# Antibody variants against a DUF4913 domain-containing protein

The target is a DUF4913 domain-containing protein from Streptomycetaceae.

Target sequence: MSAGHGEGPTLDERVRRWEWFVSEVEEGFDTTWVWEYDQDIRCRDWLHDAWPILTERIRAHYQGELDALDDRFLAATAPIRPHGAGAVANPERWWRHRYPQRVSGTRREDHLPPTWSPTPAYVEL

Starting antibody Fv, numbered sequentially along each chain: VH: QVQLQQSGPRLVRPSQTLSLTCAISGDSISKDRVFYSWIRQSPSRGLEWLGRTYLVNKWINDYAVSVKSRITVNPDTSRNQFTLQLNSVTPEDTALYYCARTEFGTDPIDEVKFYWGQGTLVTVSS VL: QSALTQPASVSGSPGQSITISCTGTSSDSRYMYSVSWYQQHPDKAPKVLLYEVDERPSGVSSRFSGSKSGNTASLTISGLQAEDQADYHCSSRGDGGTVVFGGGTKLTVL

The predicted pose of the binder on its target:
Amino acid sequence: MSAGHGEGPTLDERVRRWEWFVSEVEEGFDTTWVWEYDQDIRCRDWLHDAWPILTERIRAHYQGELDALDDRFLAATAPIRPHGAGAVANPERWWRHRYPQRVSGTRREDHLPPTWSPTPAYVEL
Amino acid sequence: QVQLQQSGPRLVRPSQTLSLTCAISGDSISKDRVFYSWIRQSPSRGLEWLGRTYLVNKWINDYAVSVKSRITVNPDTSRNQFTLQLNSVTPEDTALYYCARTEFGTDPIDEVKFYWGQGTLVTVSS
Amino acid sequence: QSALTQPASVSGSPGQSITISCTGTSSDSRYMYSVSWYQQHPDKAPKVLLYEVDERPSGVSSRFSGSKSGNTASLTISGLQAEDQADYHCSSRGDGGTVVFGGGTKLTVL
């Protein structure tokens, strides 16, 4: 959203990143990069933070696509259950509390985040 | 403030083992979501990532293919440091060696934090 | 992927904008999803300017910006200043969970 003297991300660029990430999770998230998952999903945080400051015309243009991508992500993921009785951190960022149902690559259960329980199904790509 | 302090020999003979240490101050080495890496730099090869270690249920290593048969990166939790061991060195291993720490945030608003040691120039010659 | 290509050198005058490219050898989008840029002054360790293509750590000027198209990532420096004269490196994911660096670009400020 910053409009400094250099180039910054566009709304469309962030929607394309979210689309790509959702597709990777649907196909089987590659566990080779499992510890980058939380950084890779930052594109969805950006969309959340930008949404209230867009014009109504811009929001209307993208809202249907964002909703469809979010629905696909929900279908391809499972909830991370809270550990203990405490409140979930940042509950408005619902995508942060999901993990892939399907994974690929060679890293196995003892190399995955402990919060990814039950262990995702391994697929061949 | 987290700081990385490197130590180790500056001269190693061919066929010997190069051993370097990176001491961490200001935080514990035993944290999840933190990478501890070794990178080297030479005029002929530029920057070259060698490998890393990180803690999940146990310490896990990833190594560059070019050095995988000769490299070990080990945590030393009792001294709050991690080490590089490179076996069977040749003059082509002459380089400026850096240790690095990459700290990922768990909160969406936390930025990734990066820390580098100052570097250790190691010469491999007879 | 196993290699990243950068131009060996670029130059610009104070106040101008310049762009440094970083091109991967693989068309697999997974490798270039996570590109980082580093600034290195003589006798100093590299400093991270950007990660995840275009994310700036605290303390990095907004004059530095990043983008990606296909298997090519770009670092743009706007409002060029004498202090920007340095070596610039990119990195990306490599095979098997490794990291690959580009060959580096020397920026001269005229």

All structures and binding outcomes described here are computed predictions, not measurements.

## Tyrosine in place of heavy-chain Arg33

The first design puts tyrosine in place of heavy-chain Arg33, in CDR-H1, and predicted binding is reduced. Arginine lies against target Asp38 and forms a salt bridge with it, whereas tyrosine rests on target Trp35. Either the lost charge pair or the rigid ring could be responsible, and this design cannot separate them. The starting antibody remains the running best.

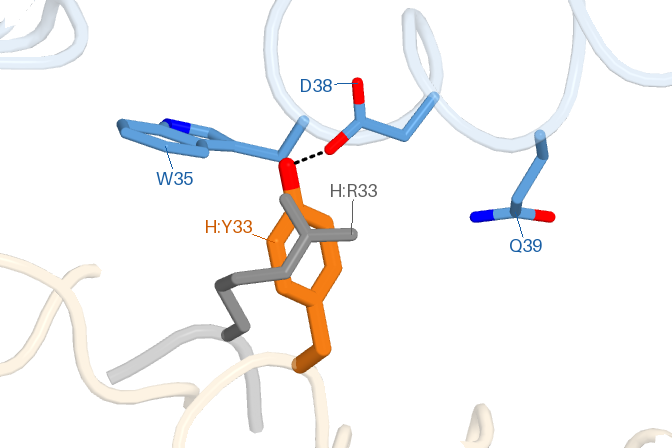
Tyrosine (orange) in place of heavy-chain Arg33 (gray), with target Trp35, Asp38 and Gln39 in blue. The close-ups each come from a single predicted structure, whose polar contacts are dashed; the discussion ignores those that don't recur across predictions.

## Serine in place of heavy-chain Lys58

Serine in place of heavy-chain Lys58, in CDR-H2, is predicted to boost binding. Lysine forms a salt bridge with target Asp110, while serine has no stable partner in this model, so local contacts do not explain the gain. The benefit may be indirect: light-chain Glu52 pairs with target Arg42 and is no longer close to the like charge of target Asp40. This design becomes the running best.

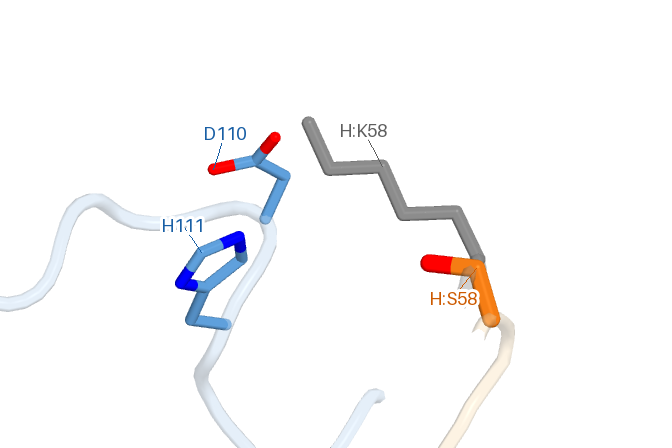
Serine in place of heavy-chain Lys58, with target Asp110 and His111.

## Leucine in place of light-chain Tyr31

With leucine in place of light-chain Tyr31, in CDR-L1, predicted binding is reduced. Tyrosine lies against target Trp33, which leucine only grazes. A branched aliphatic group may sit awkwardly beside the flat indole ring. Tyrosine stays.

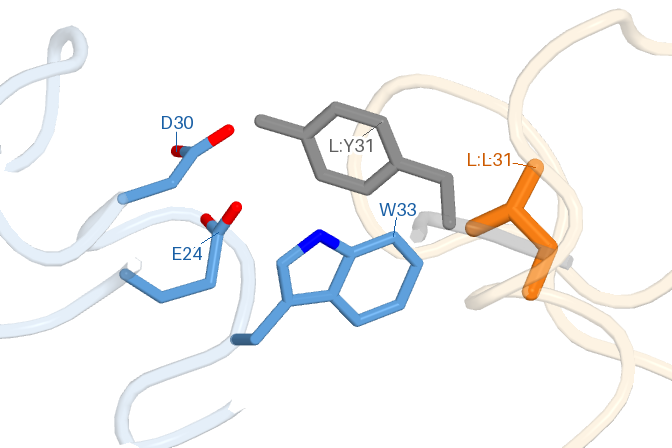
Leucine in place of light-chain Tyr31, with target Glu24, Asp30 and Trp33.

## Tyrosine in place of heavy-chain Phe35

Tyrosine in place of heavy-chain Phe35, in CDR-H1, greatly improves predicted binding. Phenylalanine contacts target Trp35 and Glu36. Tyrosine keeps the Glu36 contact and adds a hydrogen bond to it. Elsewhere, heavy-chain Ile60 and Phe104 settle against target Arg107 and Glu36, respectively, while heavy-chain Arg52 loses its salt bridge to that glutamate.

The mutation adds only a hydroxyl group, which suggests that this partly polar site favors a ring able to form hydrogen bonds. Tyr35 joins Ser58 in the heavy chain of the running best.

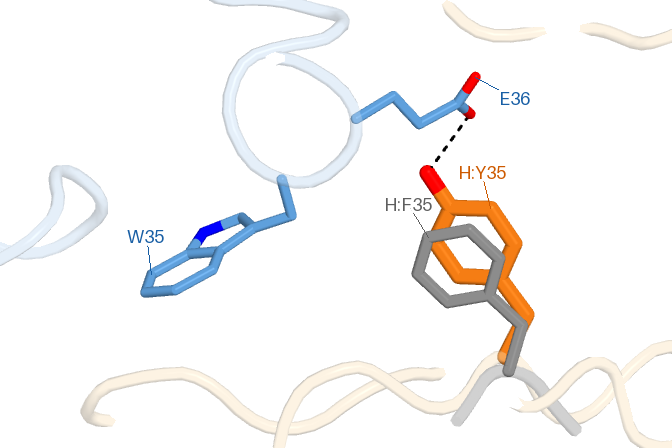
Tyrosine in place of heavy-chain Phe35, with target Trp35 and Glu36.

## Histidine in place of heavy-chain Phe104, tryptophan in place of light-chain Tyr33, leucine in place of light-chain Arg93

This design combines histidine in place of heavy-chain Phe104 (CDR-H3), tryptophan in place of light-chain Tyr33 (CDR-L1) and leucine in place of light-chain Arg93 (CDR-L3). Predicted binding is greatly reduced.

Histidine keeps phenylalanine's contact with target Gln39 and adds a hydrogen bond, but leaves target Glu36. Tryptophan holds on to target Arg17 but loses target Trp20. Leucine preserves packing against target Trp33 but cannot reproduce arginine's salt bridges to target Glu36 and Asp40. The antibody also shifts on the target. Removing a positive charge from an acidic patch is a plausible cause, although no mutation is tested alone. None is kept.

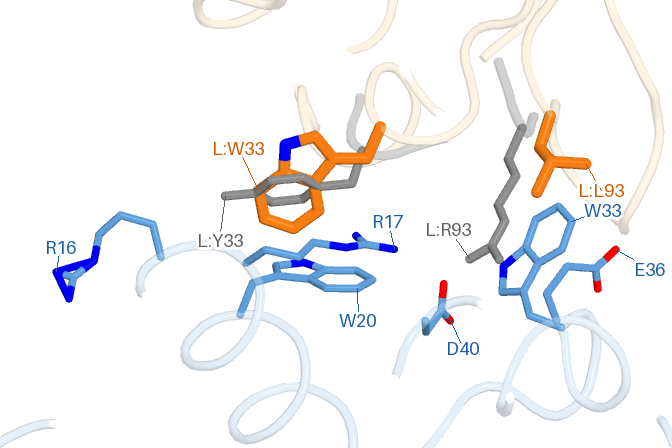
Tryptophan in place of light-chain Tyr33 and leucine in place of light-chain Arg93, with target Arg17, Trp20, Trp33, Glu36 and Asp40.

## Glutamine in place of light-chain Asp54

Glutamine in place of light-chain Asp54, in CDR-L2, is predicted to diminish binding. Aspartate forms salt bridges with Arg14 and Arg17 on a target helix, despite lying near target Glu13. Neutral glutamine only brushes the arginines. Their attraction apparently outweighs the repulsion from the glutamate, and aspartate is retained.

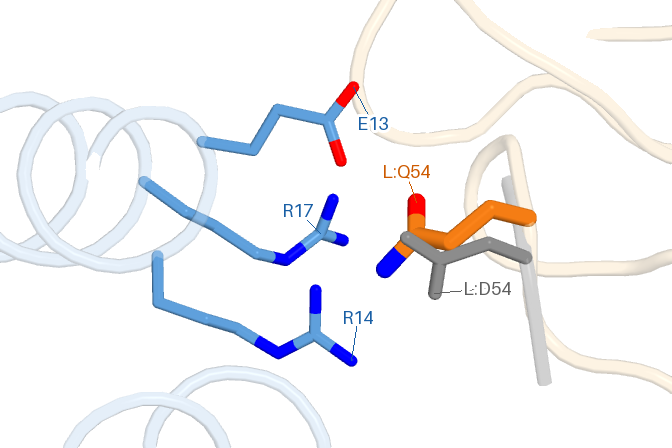
Glutamine in place of light-chain Asp54, with target Glu13, Arg14 and Arg17.

## Methionine in place of light-chain Tyr33

Methionine in place of light-chain Tyr33 reduces predicted binding. Both side chains lie against target Arg17 and Trp20, so the partners alone do not explain the result. A flat, rigid ring may fit these groups better than a flexible chain does. Light-chain Glu52 also comes close to the like charge of target Asp40. The running best stands.

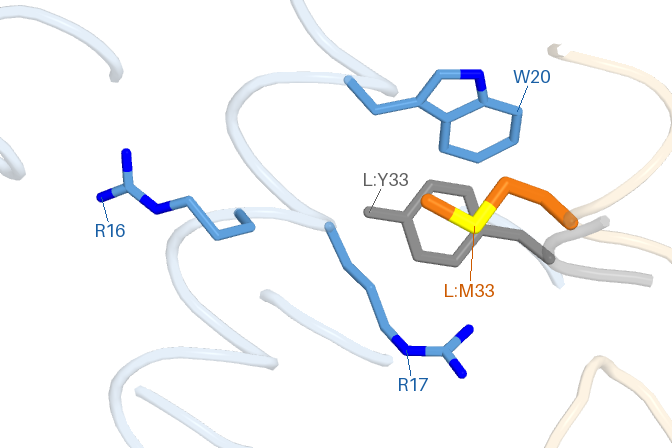
Methionine in place of light-chain Tyr33, with target Arg16, Arg17 and Trp20.

## Tyrosine in place of light-chain Arg30

With tyrosine in place of light-chain Arg30, in CDR-L1, predicted binding is reduced. Arginine forms salt bridges with target Glu24 and Glu27, about one helical turn apart. Tyrosine instead leans on target Trp20 and Glu24, and light-chain Glu55 loses its salt bridge to target Arg14. Packing seems a poor substitute for complementary charge here, and arginine stays.

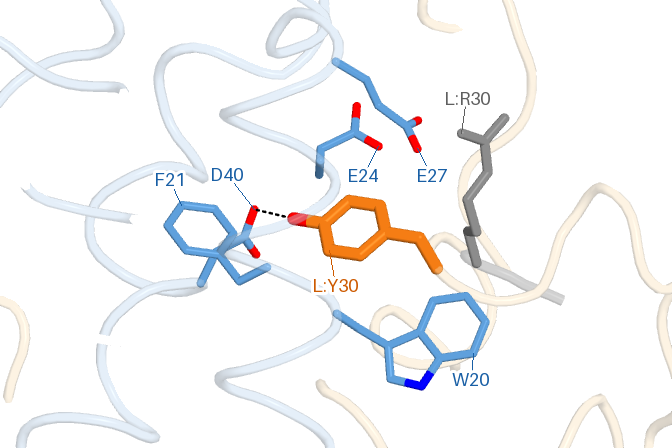
Tyrosine in place of light-chain Arg30, with target Trp20, Glu24 and Glu27.

## Serine in place of heavy-chain Arg33

Serine in place of heavy-chain Arg33 leaves predicted binding essentially unchanged. The salt bridge to target Asp38 gives way to contact with target Trp35. Heavy-chain Tyr35 also meets that tryptophan, and trades its hydrogen bond to target Glu36 for one to the backbone of target Thr32.

The salt bridge thus appears replaceable, and the earlier penalty for tyrosine at position 33 may owe more to its bulk. The running best keeps arginine.

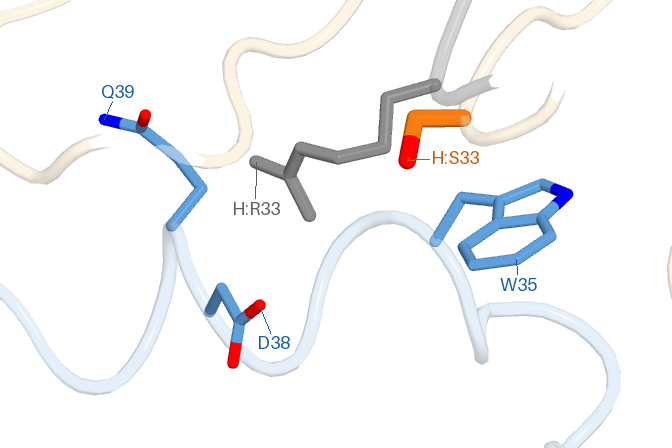
Serine in place of heavy-chain Arg33, with target Trp35, Asp38 and Gln39.

## Glycine in place of light-chain Tyr31

With glycine in place of light-chain Tyr31, predicted binding is about the same. The contact with target Trp33 disappears, but heavy-chain Leu55 and Asn57 gain hydrogen bonds to target Trp35 and Leu112, respectively, which may compensate. Set beside the leucine design, this suggests that an ill-fitting side chain costs more here than having none. Glycine is not carried forward.

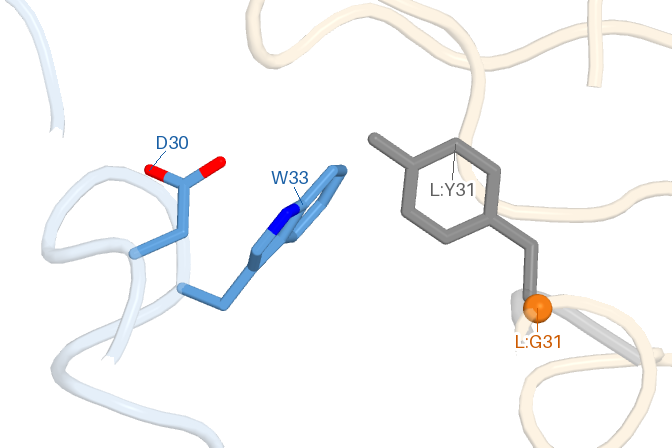
Glycine in place of light-chain Tyr31, with target Asp30 and Trp33.

## Glycine in place of heavy-chain Ser58

Glycine in place of heavy-chain Ser58 has no appreciable effect on predicted binding. In the running best, serine now forms a hydrogen bond to target His111, while glycine makes no lasting contact. That bond seems to add little, so serine's advantage over lysine may lie in being small or uncharged. Serine stays.

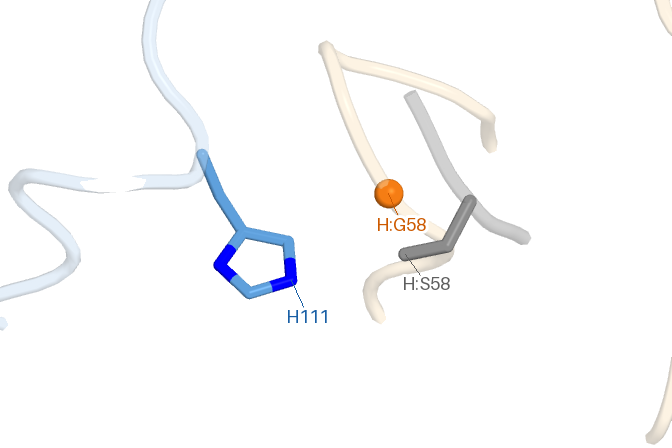
Glycine in place of heavy-chain Ser58, with target His111.

## Isoleucine in place of light-chain Gly97

Isoleucine in place of light-chain Gly97, in CDR-L3, is predicted to diminish binding. Glycine only skims target Thr32 and Trp33, whereas isoleucine packs against the threonine. However, heavy-chain Asn57 and Ser58 lose hydrogen bonds to target Asp110 and His111, and light-chain Glu55 loses its salt bridge to target Arg14. The added bulk may unsettle the wider interface. Glycine is retained.

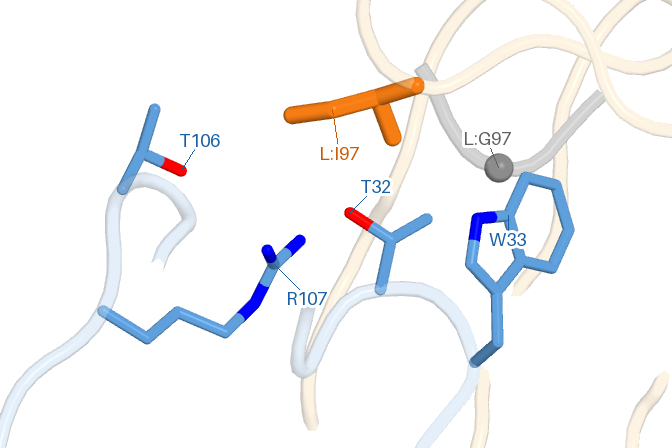
Isoleucine in place of light-chain Gly97, with target Thr32, Trp33, Thr106 and Arg107.

## Arginine in place of heavy-chain Tyr54

Arginine in place of heavy-chain Tyr54, in CDR-H2, reduces predicted binding. Both residues rest on target Trp35, but only tyrosine forms a hydrogen bond to target Arg107. Heavy-chain Asn57, Ser58 and Ile60 also lose contacts along the target stretch from Arg107 to His111. A positive charge is probably unwelcome near that arginine, and the mutation is dropped.

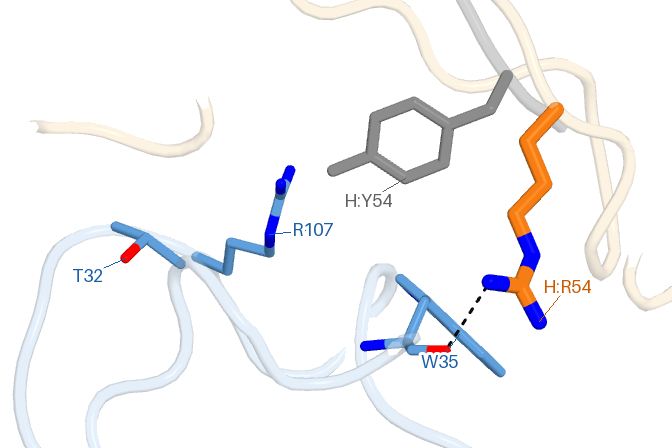
Arginine in place of heavy-chain Tyr54, with target Thr32, Trp35 and Arg107.

## Valine in place of light-chain Tyr33

With valine in place of light-chain Tyr33, predicted binding is reduced. The shorter side chain reaches target Trp20 but no longer packs against target Arg17. Together with the methionine design, this implies that hydrophobicity is not enough and that tyrosine's shape and reach matter. Tyrosine remains.

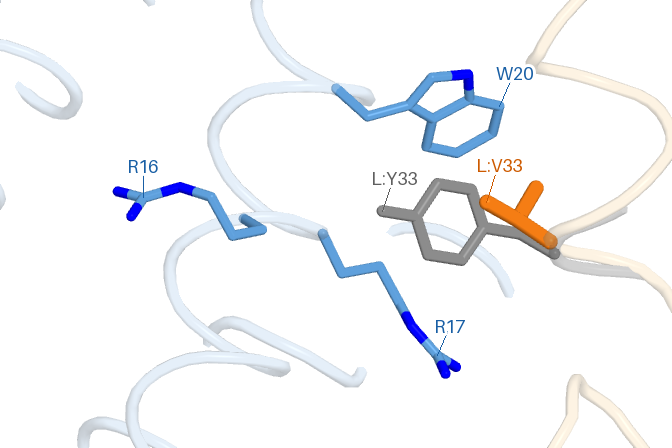
Valine in place of light-chain Tyr33, with target Arg16, Arg17 and Trp20.

## Proline in place of heavy-chain Tyr35

Proline in place of heavy-chain Tyr35 is predicted to diminish binding. Proline touches target Trp35 but gives up tyrosine's packing and hydrogen bond with target Glu36. The missing aromatic ring and hydroxyl probably account for this, and proline may also strain the backbone. The running best keeps tyrosine.

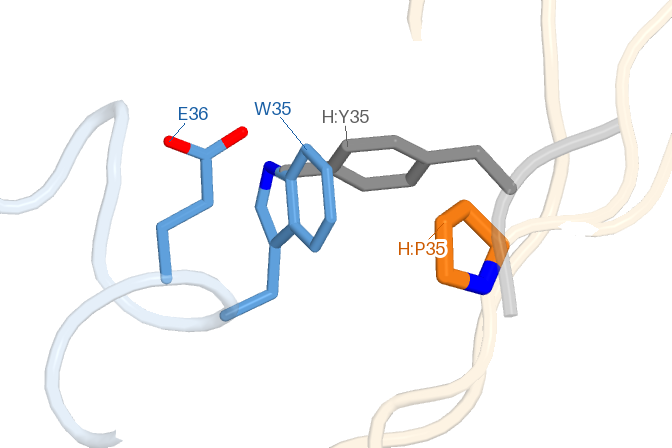
Proline in place of heavy-chain Tyr35, with target Trp35 and Glu36.

## Histidine in place of heavy-chain Phe104, arginine in place of light-chain Tyr31 and Glu52

This design puts histidine in place of heavy-chain Phe104 and arginine in place of both light-chain Tyr31 and Glu52. Predicted binding is improved.

In CDR-L2, light-chain Arg52 keeps the hydrogen bond from its backbone to target Arg17, although the two positive charges are now close. It adds salt bridges to target Glu36 and Asp40, packing against target Gln39 and Asp40, and a hydrogen bond to the Gln39 backbone. Histidine stays on target Glu36 and exchanges target Gln39 for Trp35. Light-chain Arg31 leaves target Trp33 and finds no consistent partner. Heavy-chain Tyr35 turns its hydrogen bonding from target Glu36 to the target backbone.

A better charge match with the acidic patch is a plausible explanation, but no single mutation can be credited. All three are kept.

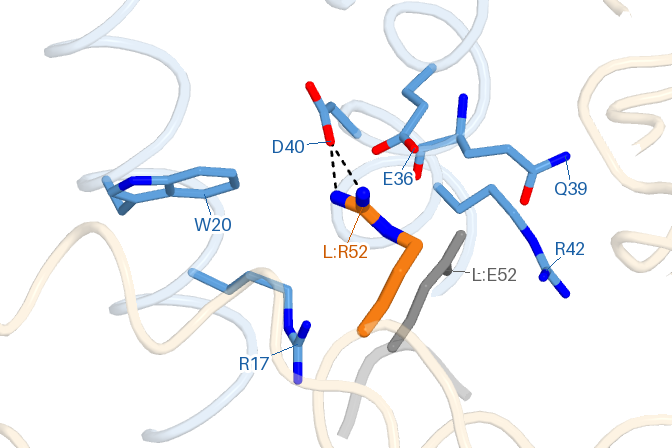
Arginine in place of light-chain Glu52, with target Arg17, Glu36, Gln39 and Asp40.

## The resulting design

This last design is the best overall, and its predicted binding is greatly improved over the start. It carries heavy-chain Tyr35, Ser58 and His104 with light-chain Arg31 and Arg52, and its interface is modelled with confidence.

Final sequence: VH: QVQLQQSGPRLVRPSQTLSLTCAISGDSISKDRVYYSWIRQSPSRGLEWLGRTYLVNSWINDYAVSVKSRITVNPDTSRNQFTLQLNSVTPEDTALYYCARTEHGTDPIDEVKFYWGQGTLVTVSS VL: QSALTQPASVSGSPGQSITISCTGTSSDSRRMYSVSWYQQHPDKAPKVLLYRVDERPSGVSSRFSGSKSGNTASLTISGLQAEDQADYHCSSRGDGGTVVFGGGTKLTVL

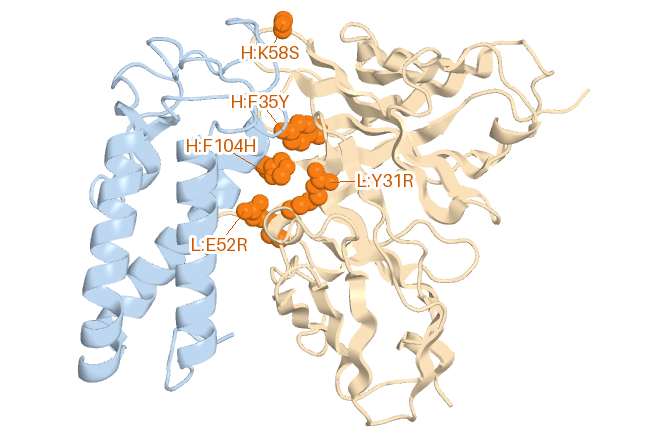
The final complex, with the target pale blue, the antibody pale orange and side chains that differ from the start as orange spheres.

## What this target wants from a binder

The predictions favor a light chain that matches the charges on the target's helices. Light-chain Arg30 faces target Glu24 and Glu27, and light-chain Asp54 faces target Arg14 and Arg17. Light-chain Arg52 and Arg93 both pair with target Glu36 and Asp40, though the evidence for these two comes only from combined mutations.

They also favor tyrosine at three positions. Heavy-chain Tyr35 gives the largest predicted gain, and in the final model it rests on target Trp35 and hydrogen-bonds to the backbone of target Thr32, Val34 and Trp35. Light-chain Tyr33 spans target Arg17 and Trp20, and heavy-chain Tyr54 is preferred to arginine. Small residues suit heavy-chain position 58 and light-chain position 97.

Heavy-chain position 33 tolerates serine but disfavors tyrosine, and light-chain position 31 tolerates glycine but disfavors leucine. More broadly, the predictions argue against neutralizing the light-chain salt bridges above, replacing the three key tyrosines with nonaromatic residues, or adding bulk that gains one local contact at the expense of polar contacts elsewhere.